# Mutational analysis of an antibody Fv against a Spirosoma LytTR-type protein

The target is an HTH LytTR-type domain-containing protein from Spirosoma, possibly a single domain of it.

Target sequence: MDQGEGNYSIIYTLDQKYVLKRSLRKVMDDLPNYFIQAQKAYLVNQHHIESIKGSTLEINQQLIPIGRNYRKQLLESIVSIY

Starting Fv, numbered sequentially along each chain: VH: QVQLVQSGAEVKKPGSSVKVSCKASGGSIRRLLISWVRQAPGQGLEWMGWIFLLVDKTNYAQKFQGRVIITADESSNTAYMELNSLKSEDTAVYYCAKNKPVYKPPRISSGVNPFDIWGQGTMVTVSS VL: DIVLTQTPLSLPVSLGDQASISCRSSQSVVDKNGNNALHWYLQKPGQSPKLLIYKASNRYSGVPDRFSGSGSGTDFTLKISRVEAEDLGVYFCSQSLSHSSITFGAGTKLELK

Folding the sequences together gives this model.
Amino acid sequence: MDQGEGNYSIIYTLDQKYVLKRSLRKVMDDLPNYFIQAQKAYLVNQHHIESIKGSTLEINQQLIPIGRNYRKQLLESIVSIY
Amino acid sequence: QVQLVQSGAEVKKPGSSVKVSCKASGGSIRRLLISWVRQAPGQGLEWMGWIFLLVDKTNYAQKFQGRVIITADESSNTAYMELNSLKSEDTAVYYCAKNKPVYKPPRISSGVNPFDIWGQGTMVTVSS
Amino acid sequence: DIVLTQTPLSLPVSLGDQASISCRSSQSVVDKNGNNALHWYLQKPGQSPKLLIYKASNRYSGVPDRFSGSGSGTDFTLKISRVEAEDLGVYFCSQSLSHSSITFGAGTKLELK
């Protein structure tokens, strides 16, 4: 379903996917720092990422594509907490 | 508590290779950023590279690029460092070490954390 | 690579003395968050290095409060308020500003007079 031009954010956690009608920036302000942007409107809990290979991350056995413009920052963020 | 236990001392001839192991316990090697650091007798510390299985990456210090191969095996929870074309100046104690984790990361990613847990070291002697 | 210069290279002391060790970097080690990516390790004779101070001034778990770190940018100091026998060994500073280059100072040997 097309969500239109509204400010929607998608949050991937260990076992849940949440779709919120809120801008990504506002959602990030309310979440712990370990939620990181993987795409324009996608946040993932980096503590629960199972693997990253190429431009794809795995969380809860799901493969989620990493946006090209977000890959470098995502990898740097993950390395910074280990 | 994570612990890192390394393989025993080795004596090697010039031109040969050595492969040192570093077995982790108390945590999965997949989620450890493991570096290798060496120390020649009476000398300082020299970083060689790191491996991080979680993101499927290795990174090598420029000095060792082309001679060192760092690997890890998740099933045995063990990291390895192989140094090829050995010379007498490669005589050193080789350490594996892991980064100190950060509970709450900053919003801007930067830097690399220091090493909080070190293996006991593996003496590699290269002599004719 | 960022060069770290430690002074002195040898620091003879008596037990109970105050000790001070300097580390200067060839360029700033301040990261994007304003933290100093400069750390201190102690290597006791026959042992692997142990983390003492991270990000210039934070004591690692279990490190006594007689150890303190200070400085920013390029100029850093490790101080020991009252040297004990267990503090003898070689102290290294290290910088970790970049994922691809981690460097160490040459070390300062803290030894009895």

All structures are computed models of the complex, and all binding outcomes are predictions drawn from them rather than measurements.

1. With VH D56I, in CDR-H2, the Fv is predicted to bind far more loosely than the starting design, which remains the incumbent. VH Asp56 only grazes target Ile52 and Lys53, yet the variant cannot be docked with confidence. Such slight contact does not explain the result, although a hydrophobic side chain may be poorly suited to this peripheral position near a lysine.

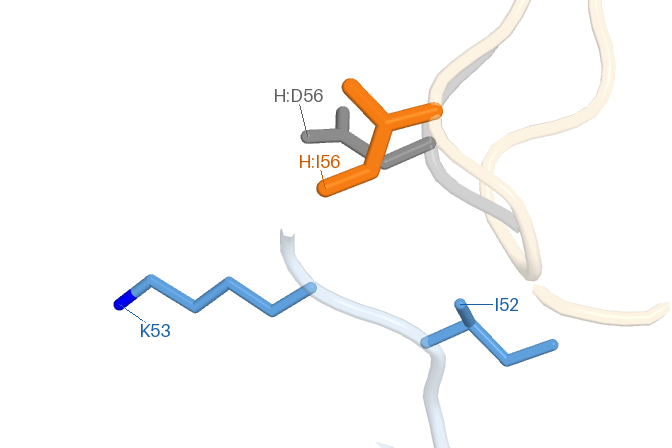
VH D56I beside target Ile52 and Lys53, with the old side chain in gray, the new one in orange and target residues in blue. Throughout, dashed lines are the polar contacts of just the one model drawn; a bond that most other predictions lack is treated as absent in the text.

2. In the VH V55L variant, also in CDR-H2, the predicted interaction is greatly weakened, and the mutation is discarded. VH Val55 rests on a hydrophobic patch formed by target Ile52, Leu75 and Ile78, whereas leucine yields no reliable binding mode. Both residues are aliphatic, so the likely difficulty is shape: leucine branches one carbon farther from the backbone.

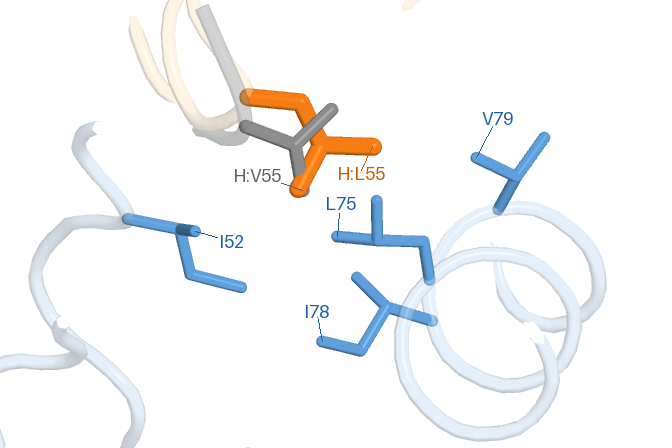
VH V55L with target Ile52, Leu75, Ile78 and Val79.

3. For VH F52L, in CDR-H2, the prediction is enhanced binding, and this variant becomes the incumbent. VH Phe52 lies against target Ile78, Val79 and Tyr82; leucine keeps the latter two and gives up Ile78. Since the improvement comes with less contact, a smaller, flexible side chain may simply fit more comfortably than the rigid ring.

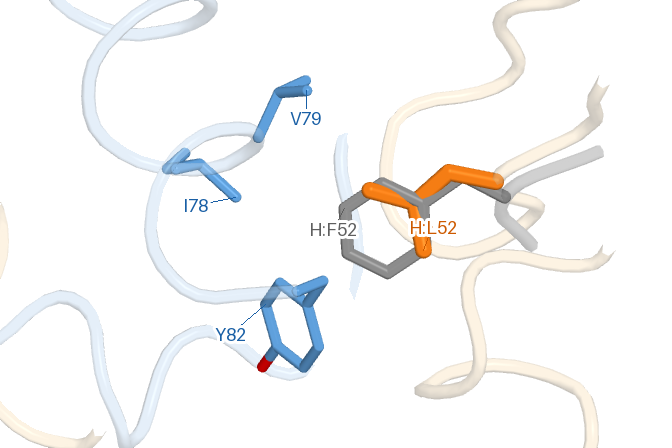
VH F52L with target Ile78, Val79 and Tyr82.

4. VH I108G, in CDR-H3, is a predicted loss for binding and is not retained. Neither residue makes lasting contact with the target, but packing against target Asn33 passes from VH Pro105 to VH Arg107. The effect is presumably indirect, with glycine loosening a loop whose shape positions the neighboring residues.

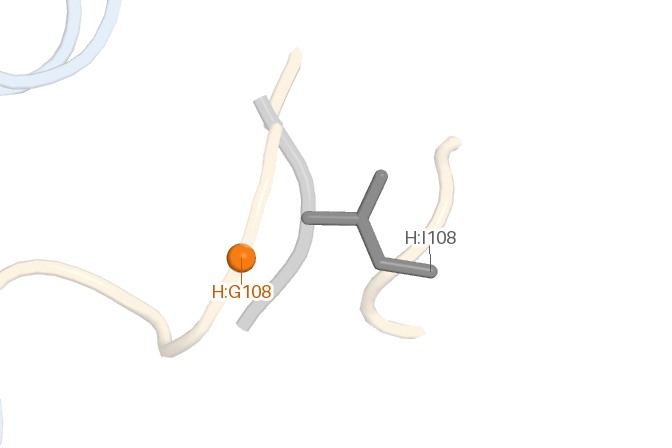
VH I108G, with no target residue near enough to be drawn.

5. With VH V55I, the Fv is predicted to bind more tightly, and the mutation joins VH F52L in the incumbent. Isoleucine meets the same target residues as valine, namely Ile52, Leu75 and Ile78, while VH Leu52 loses its contact with target Val79. Unlike leucine, isoleucine preserves the β-branch of valine, and its extra carbon plausibly covers the hydrophobic patch more fully.

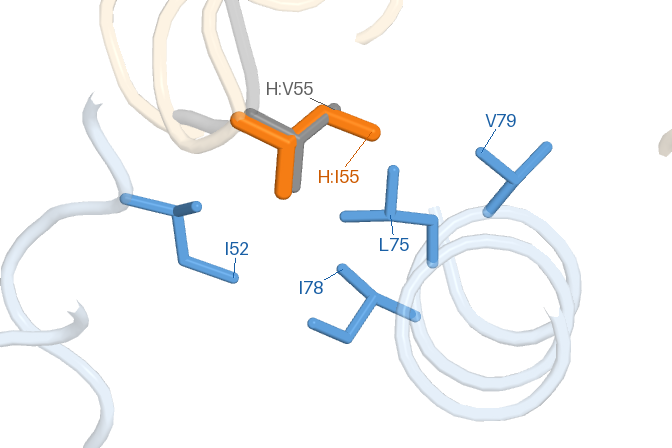
VH V55I with target Ile52, Leu75, Ile78 and Val79.

6. In the VH P105Y variant, in CDR-H3, the modeled interaction is much weaker, so proline stays. Tyrosine retains the backbone hydrogen bond to target Asn33 and the packing on Asn33, Tyr34 and Ile81, and it also reaches Gln46. However, VH Tyr103 loses its contacts with target Tyr34 and His47, including a backbone hydrogen bond to the latter. Replacing a compact, rigid residue with a bulky one probably displaces this part of the loop.

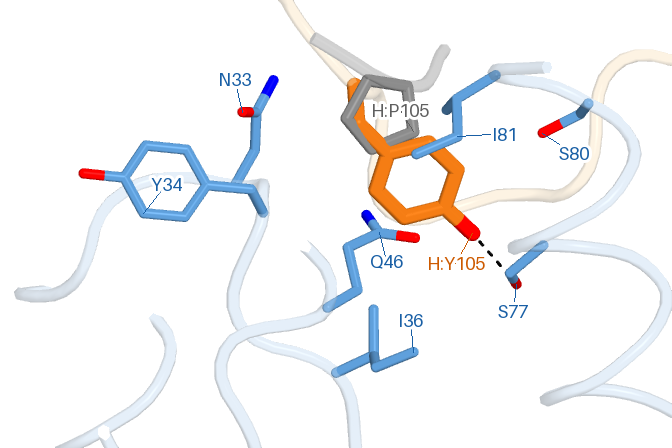
VH P105Y amid target residues including Asn33, Tyr34, Gln46 and Ile81.

7. For VH L52W, the prediction is sharply reduced binding, and the incumbent stands. VH Leu52 sits against target Tyr82, but with tryptophan the model finds no dependable arrangement of the complex. Together with the preference for leucine over phenylalanine, this suggests that the site has little room for aromatic bulk.

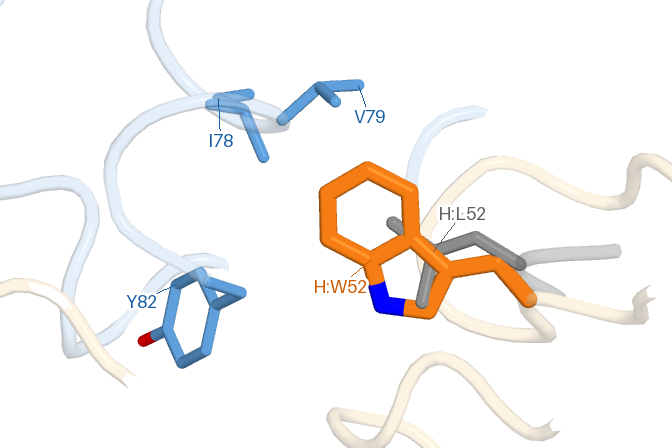
VH L52W with target Ile78, Val79 and Tyr82.

8. VH N99S, at the base of CDR-H3, is a computed loss for binding and is set aside. VH Asn99 hydrogen-bonds to the backbone of Tyr82, the last residue of the target sequence, and packs against it. Serine scarcely reaches Tyr82 and appears too short to replace the amide. Renewed contact between VH Leu52 and target Val79 does not compensate.

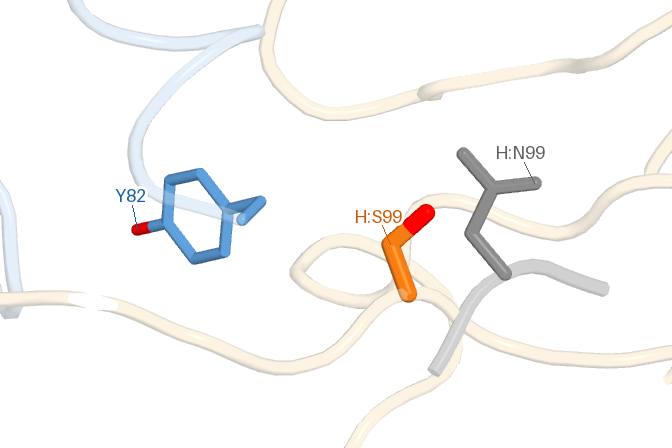
VH N99S beside target Tyr82.

9. With VH P101R, in CDR-H3, the Fv is predicted to bind more tightly, giving an incumbent that carries VH F52L+V55I+P101R. Proline only brushes target Ile81, whereas arginine hydrogen-bonds to target His47 and Tyr82 and packs against the tyrosine. Its length and polar tip probably allow it to bridge the two. Elsewhere, VH Leu33 gains target Val79 and VH Tyr103 releases target Tyr34. VH Ser109 leaves target Glu76 and trades its hydrogen bond to the backbone of target Ser77 for packing and a side-chain bond with that serine.

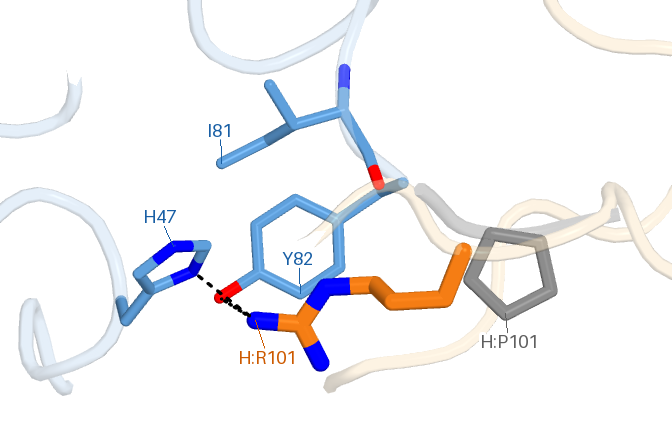
VH P101R with target His47, Ile81 and Tyr82.

10. In the VH L52V variant, the predicted interaction is greatly weakened, and leucine is kept. Valine no longer holds target Tyr82 or any other target residue. The hydrogen bond from VH Arg101 to Tyr82 also disappears, as does the contact of VH Leu33 with target Val79. Position 52 thus seems to have a narrow size optimum, with valine too short to support the tyrosine and aromatic rings too large.

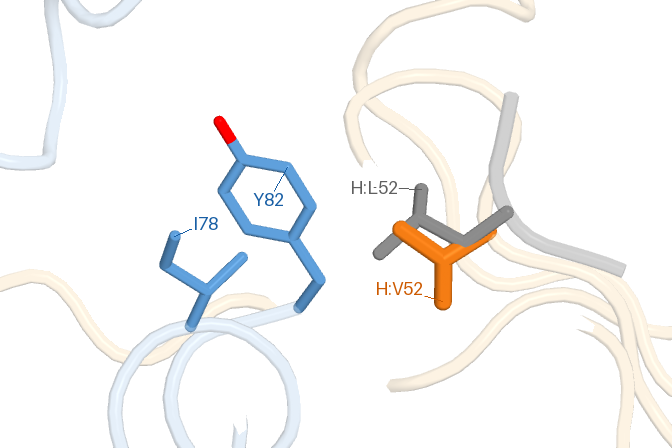
VH L52V with target Ile78 and Tyr82.

11. For VH R101N, the prediction is a large reduction in binding, leaving the incumbent unchanged. Asparagine merely skims target Ile81 and Tyr82, forfeiting both hydrogen bonds of the arginine, and VH Leu33 and Ser109 lose target Val79 and Ser77, respectively. Contacts gained by VH Tyr103, Pro106 and Asn113 do not offset this. Polarity alone appears insufficient without the reach, and perhaps the charge, of arginine.

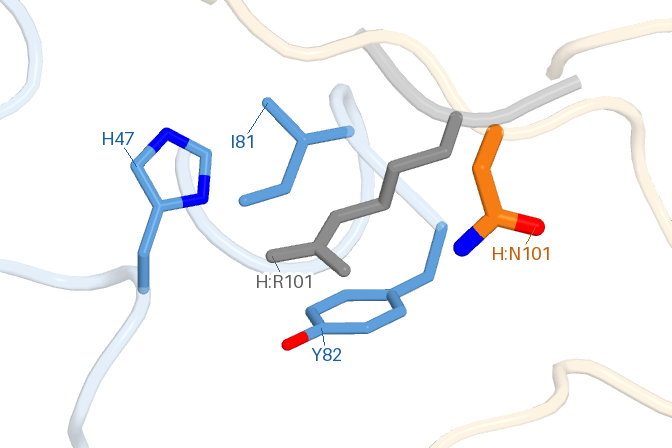
VH R101N with target His47, Ile81 and Tyr82.

12. VH I55P is a large predicted loss for binding and is not carried forward. VH Ile55 covers target Ile52, Leu75 and Ile78, while the proline variant has no confidently placed interface. Proline offers less reach and constrains the backbone, which could disturb the adjacent main-chain hydrogen bond between VH Leu54 and target Ile52.

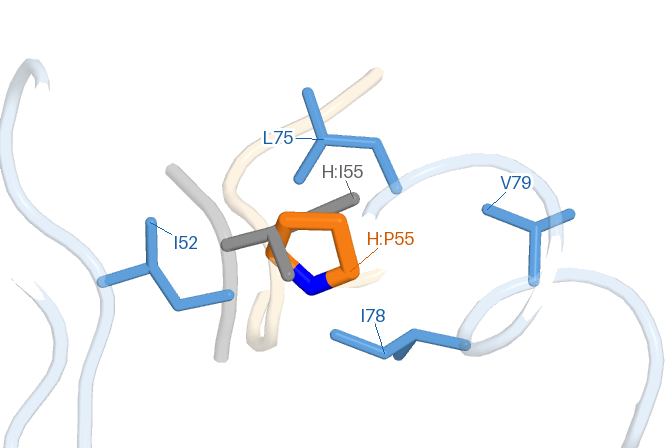
VH I55P with target Ile52, Leu75, Ile78 and Val79.

13. With VH Y103N, in CDR-H3, the Fv is predicted to bind more loosely, so tyrosine is retained. The backbone hydrogen bond from this position to target His47 survives, but the bond from VH Arg101 to the same histidine does not. VH Leu33 also loses target Val79, and VH Ser109 reverts to its earlier contacts. The aromatic ring may therefore help to organize its neighbors.

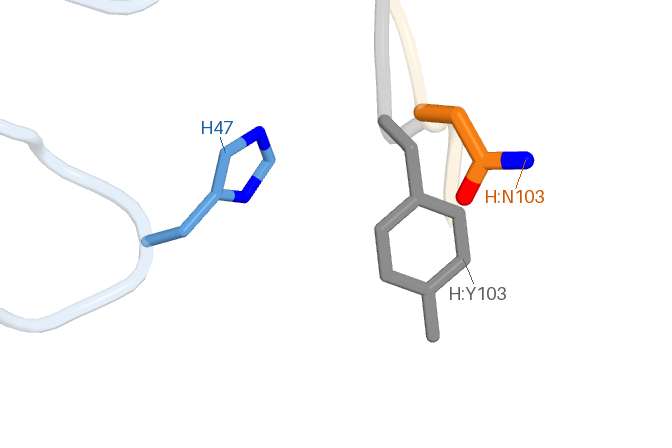
VH Y103N beside target His47.

14. In the VH R107N variant, in CDR-H3, the modeled interaction is weakened, and the incumbent is kept. Arginine lightly touches target Asp29 and Asn33, whereas asparagine makes no persistent contact. VH Ser109 gains target Glu76 but loses its bond to Ser77, and VH Val102 and Leu33 lose packing on target Ile81 and Val79, respectively. Removing a favorable positive charge near Asp29 is one possible cause.

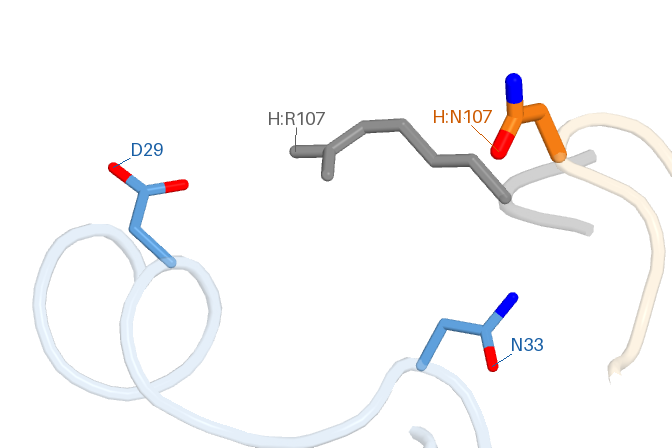
VH R107N with target Asp29 and Asn33.

15. For VH K100Y, in CDR-H3, the prediction is strongly reduced binding, and the mutation is dropped. Lysine and tyrosine are equally marginal to target Ile81 and Tyr82. VH Leu33 loses target Val79 and VH Ser109 returns to its earlier contacts, but the same shifts accompany the milder loss with VH Y103N. The contacts therefore leave the size of this effect unexplained.

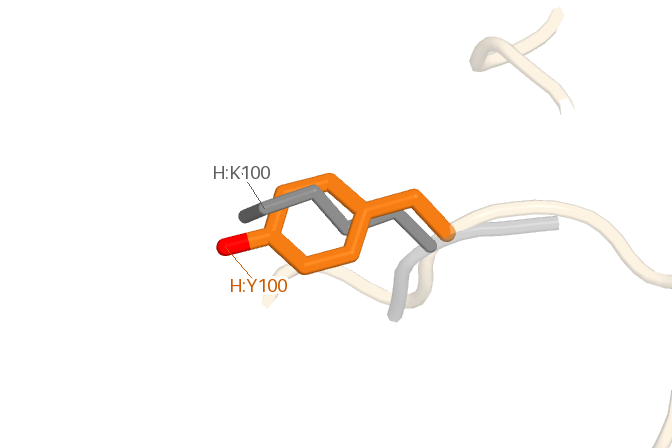
VH K100Y, shown without target residues because none lies close enough.

16. VH R31N, in CDR-H1, is a large computed loss for binding, so arginine remains. VH Arg31 hydrogen-bonds to the backbone of target His47 and Ile49, and it both bonds to and packs against Tyr82. The variant holds only Tyr82, through its own backbone, and also loses the VH Leu33 contact with target Val79 and the VH Ser109 bond to target Ser77. Asparagine is probably too short to donate hydrogen bonds to the carbonyls of this target loop.

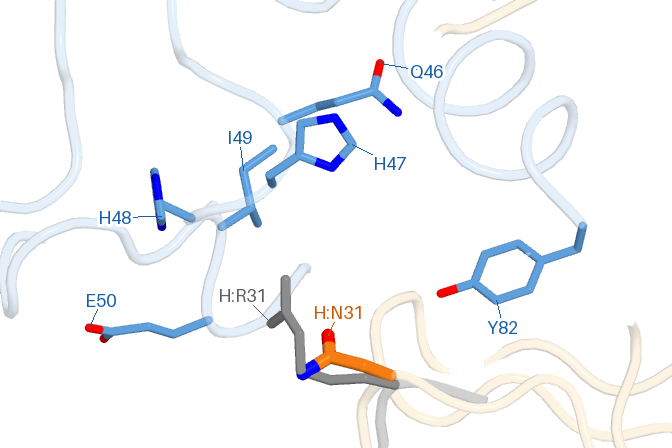
VH R31N amid target residues including His47, Ile49 and Tyr82.

17. With VH L33A, in CDR-H1, the Fv is predicted to bind more loosely, and leucine is preserved. VH Leu33 packs against target Val79 and Tyr82, whereas alanine only just reaches the tyrosine. Packing on target Ile81 moves from VH Val102 to VH Arg101, and VH Asn113 gains a bond to the Ile81 backbone. These adjustments apparently cannot replace the lost hydrophobic surface.

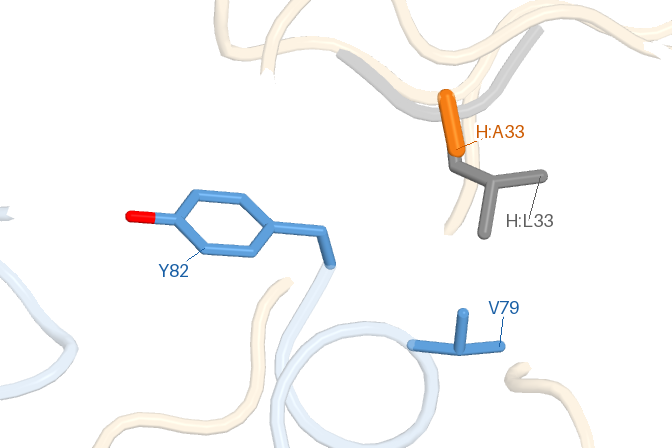
VH L33A with target Val79 and Tyr82.

The best design overall is VH F52L+V55I+P101R, with VL unchanged. It is predicted to bind far better than the starting Fv, although confidence in its modeled interface is only moderate.

Final sequence: VH: QVQLVQSGAEVKKPGSSVKVSCKASGGSIRRLLISWVRQAPGQGLEWMGWILLLIDKTNYAQKFQGRVIITADESSNTAYMELNSLKSEDTAVYYCAKNKRVYKPPRISSGVNPFDIWGQGTMVTVSS VL: DIVLTQTPLSLPVSLGDQASISCRSSQSVVDKNGNNALHWYLQKPGQSPKLLIYKASNRYSGVPDRFSGSGSGTDFTLKISRVEAEDLGVYFCSQSLSHSSITFGAGTKLELK

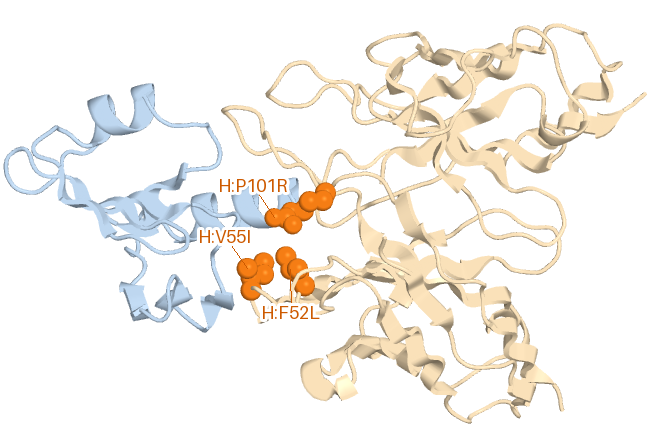
The final complex, with the target in pale blue, the Fv in pale orange and the side chains that differ from the start as orange spheres.

The predictions favor a binder that encloses target Tyr82 and grips the preceding helix and the loop around His47. Arginines at VH 31 and 101 link Tyr82 to that loop, and asparagine at VH 99 bonds to the tyrosine's backbone. Leucines at VH 33 and 52 supply nonpolar packing around it. The patch of target Ile52, Leu75 and Ile78 favors a β-branched aliphatic residue at VH 55, with isoleucine the best of those examined. VH Leu54 and Val102 add main-chain bonds to target Ile52 and Ile81, and VH Trp50 and VL His99 contact target Val79, although these four positions remain untested.

The models also favor keeping VH Pro105 against target Asn33, Tyr34 and Ile81, and retaining VH Asp56, Lys100, Tyr103, Arg107 and Ile108 despite their limited direct contact. They disfavor shortening the side chains around target Tyr82 from these choices, aromatic bulk at VH 52 or 105, and leucine or proline at VH 55. Against this target, predicted binding appears to depend on side chains of suitable length and branching more than on added bulk.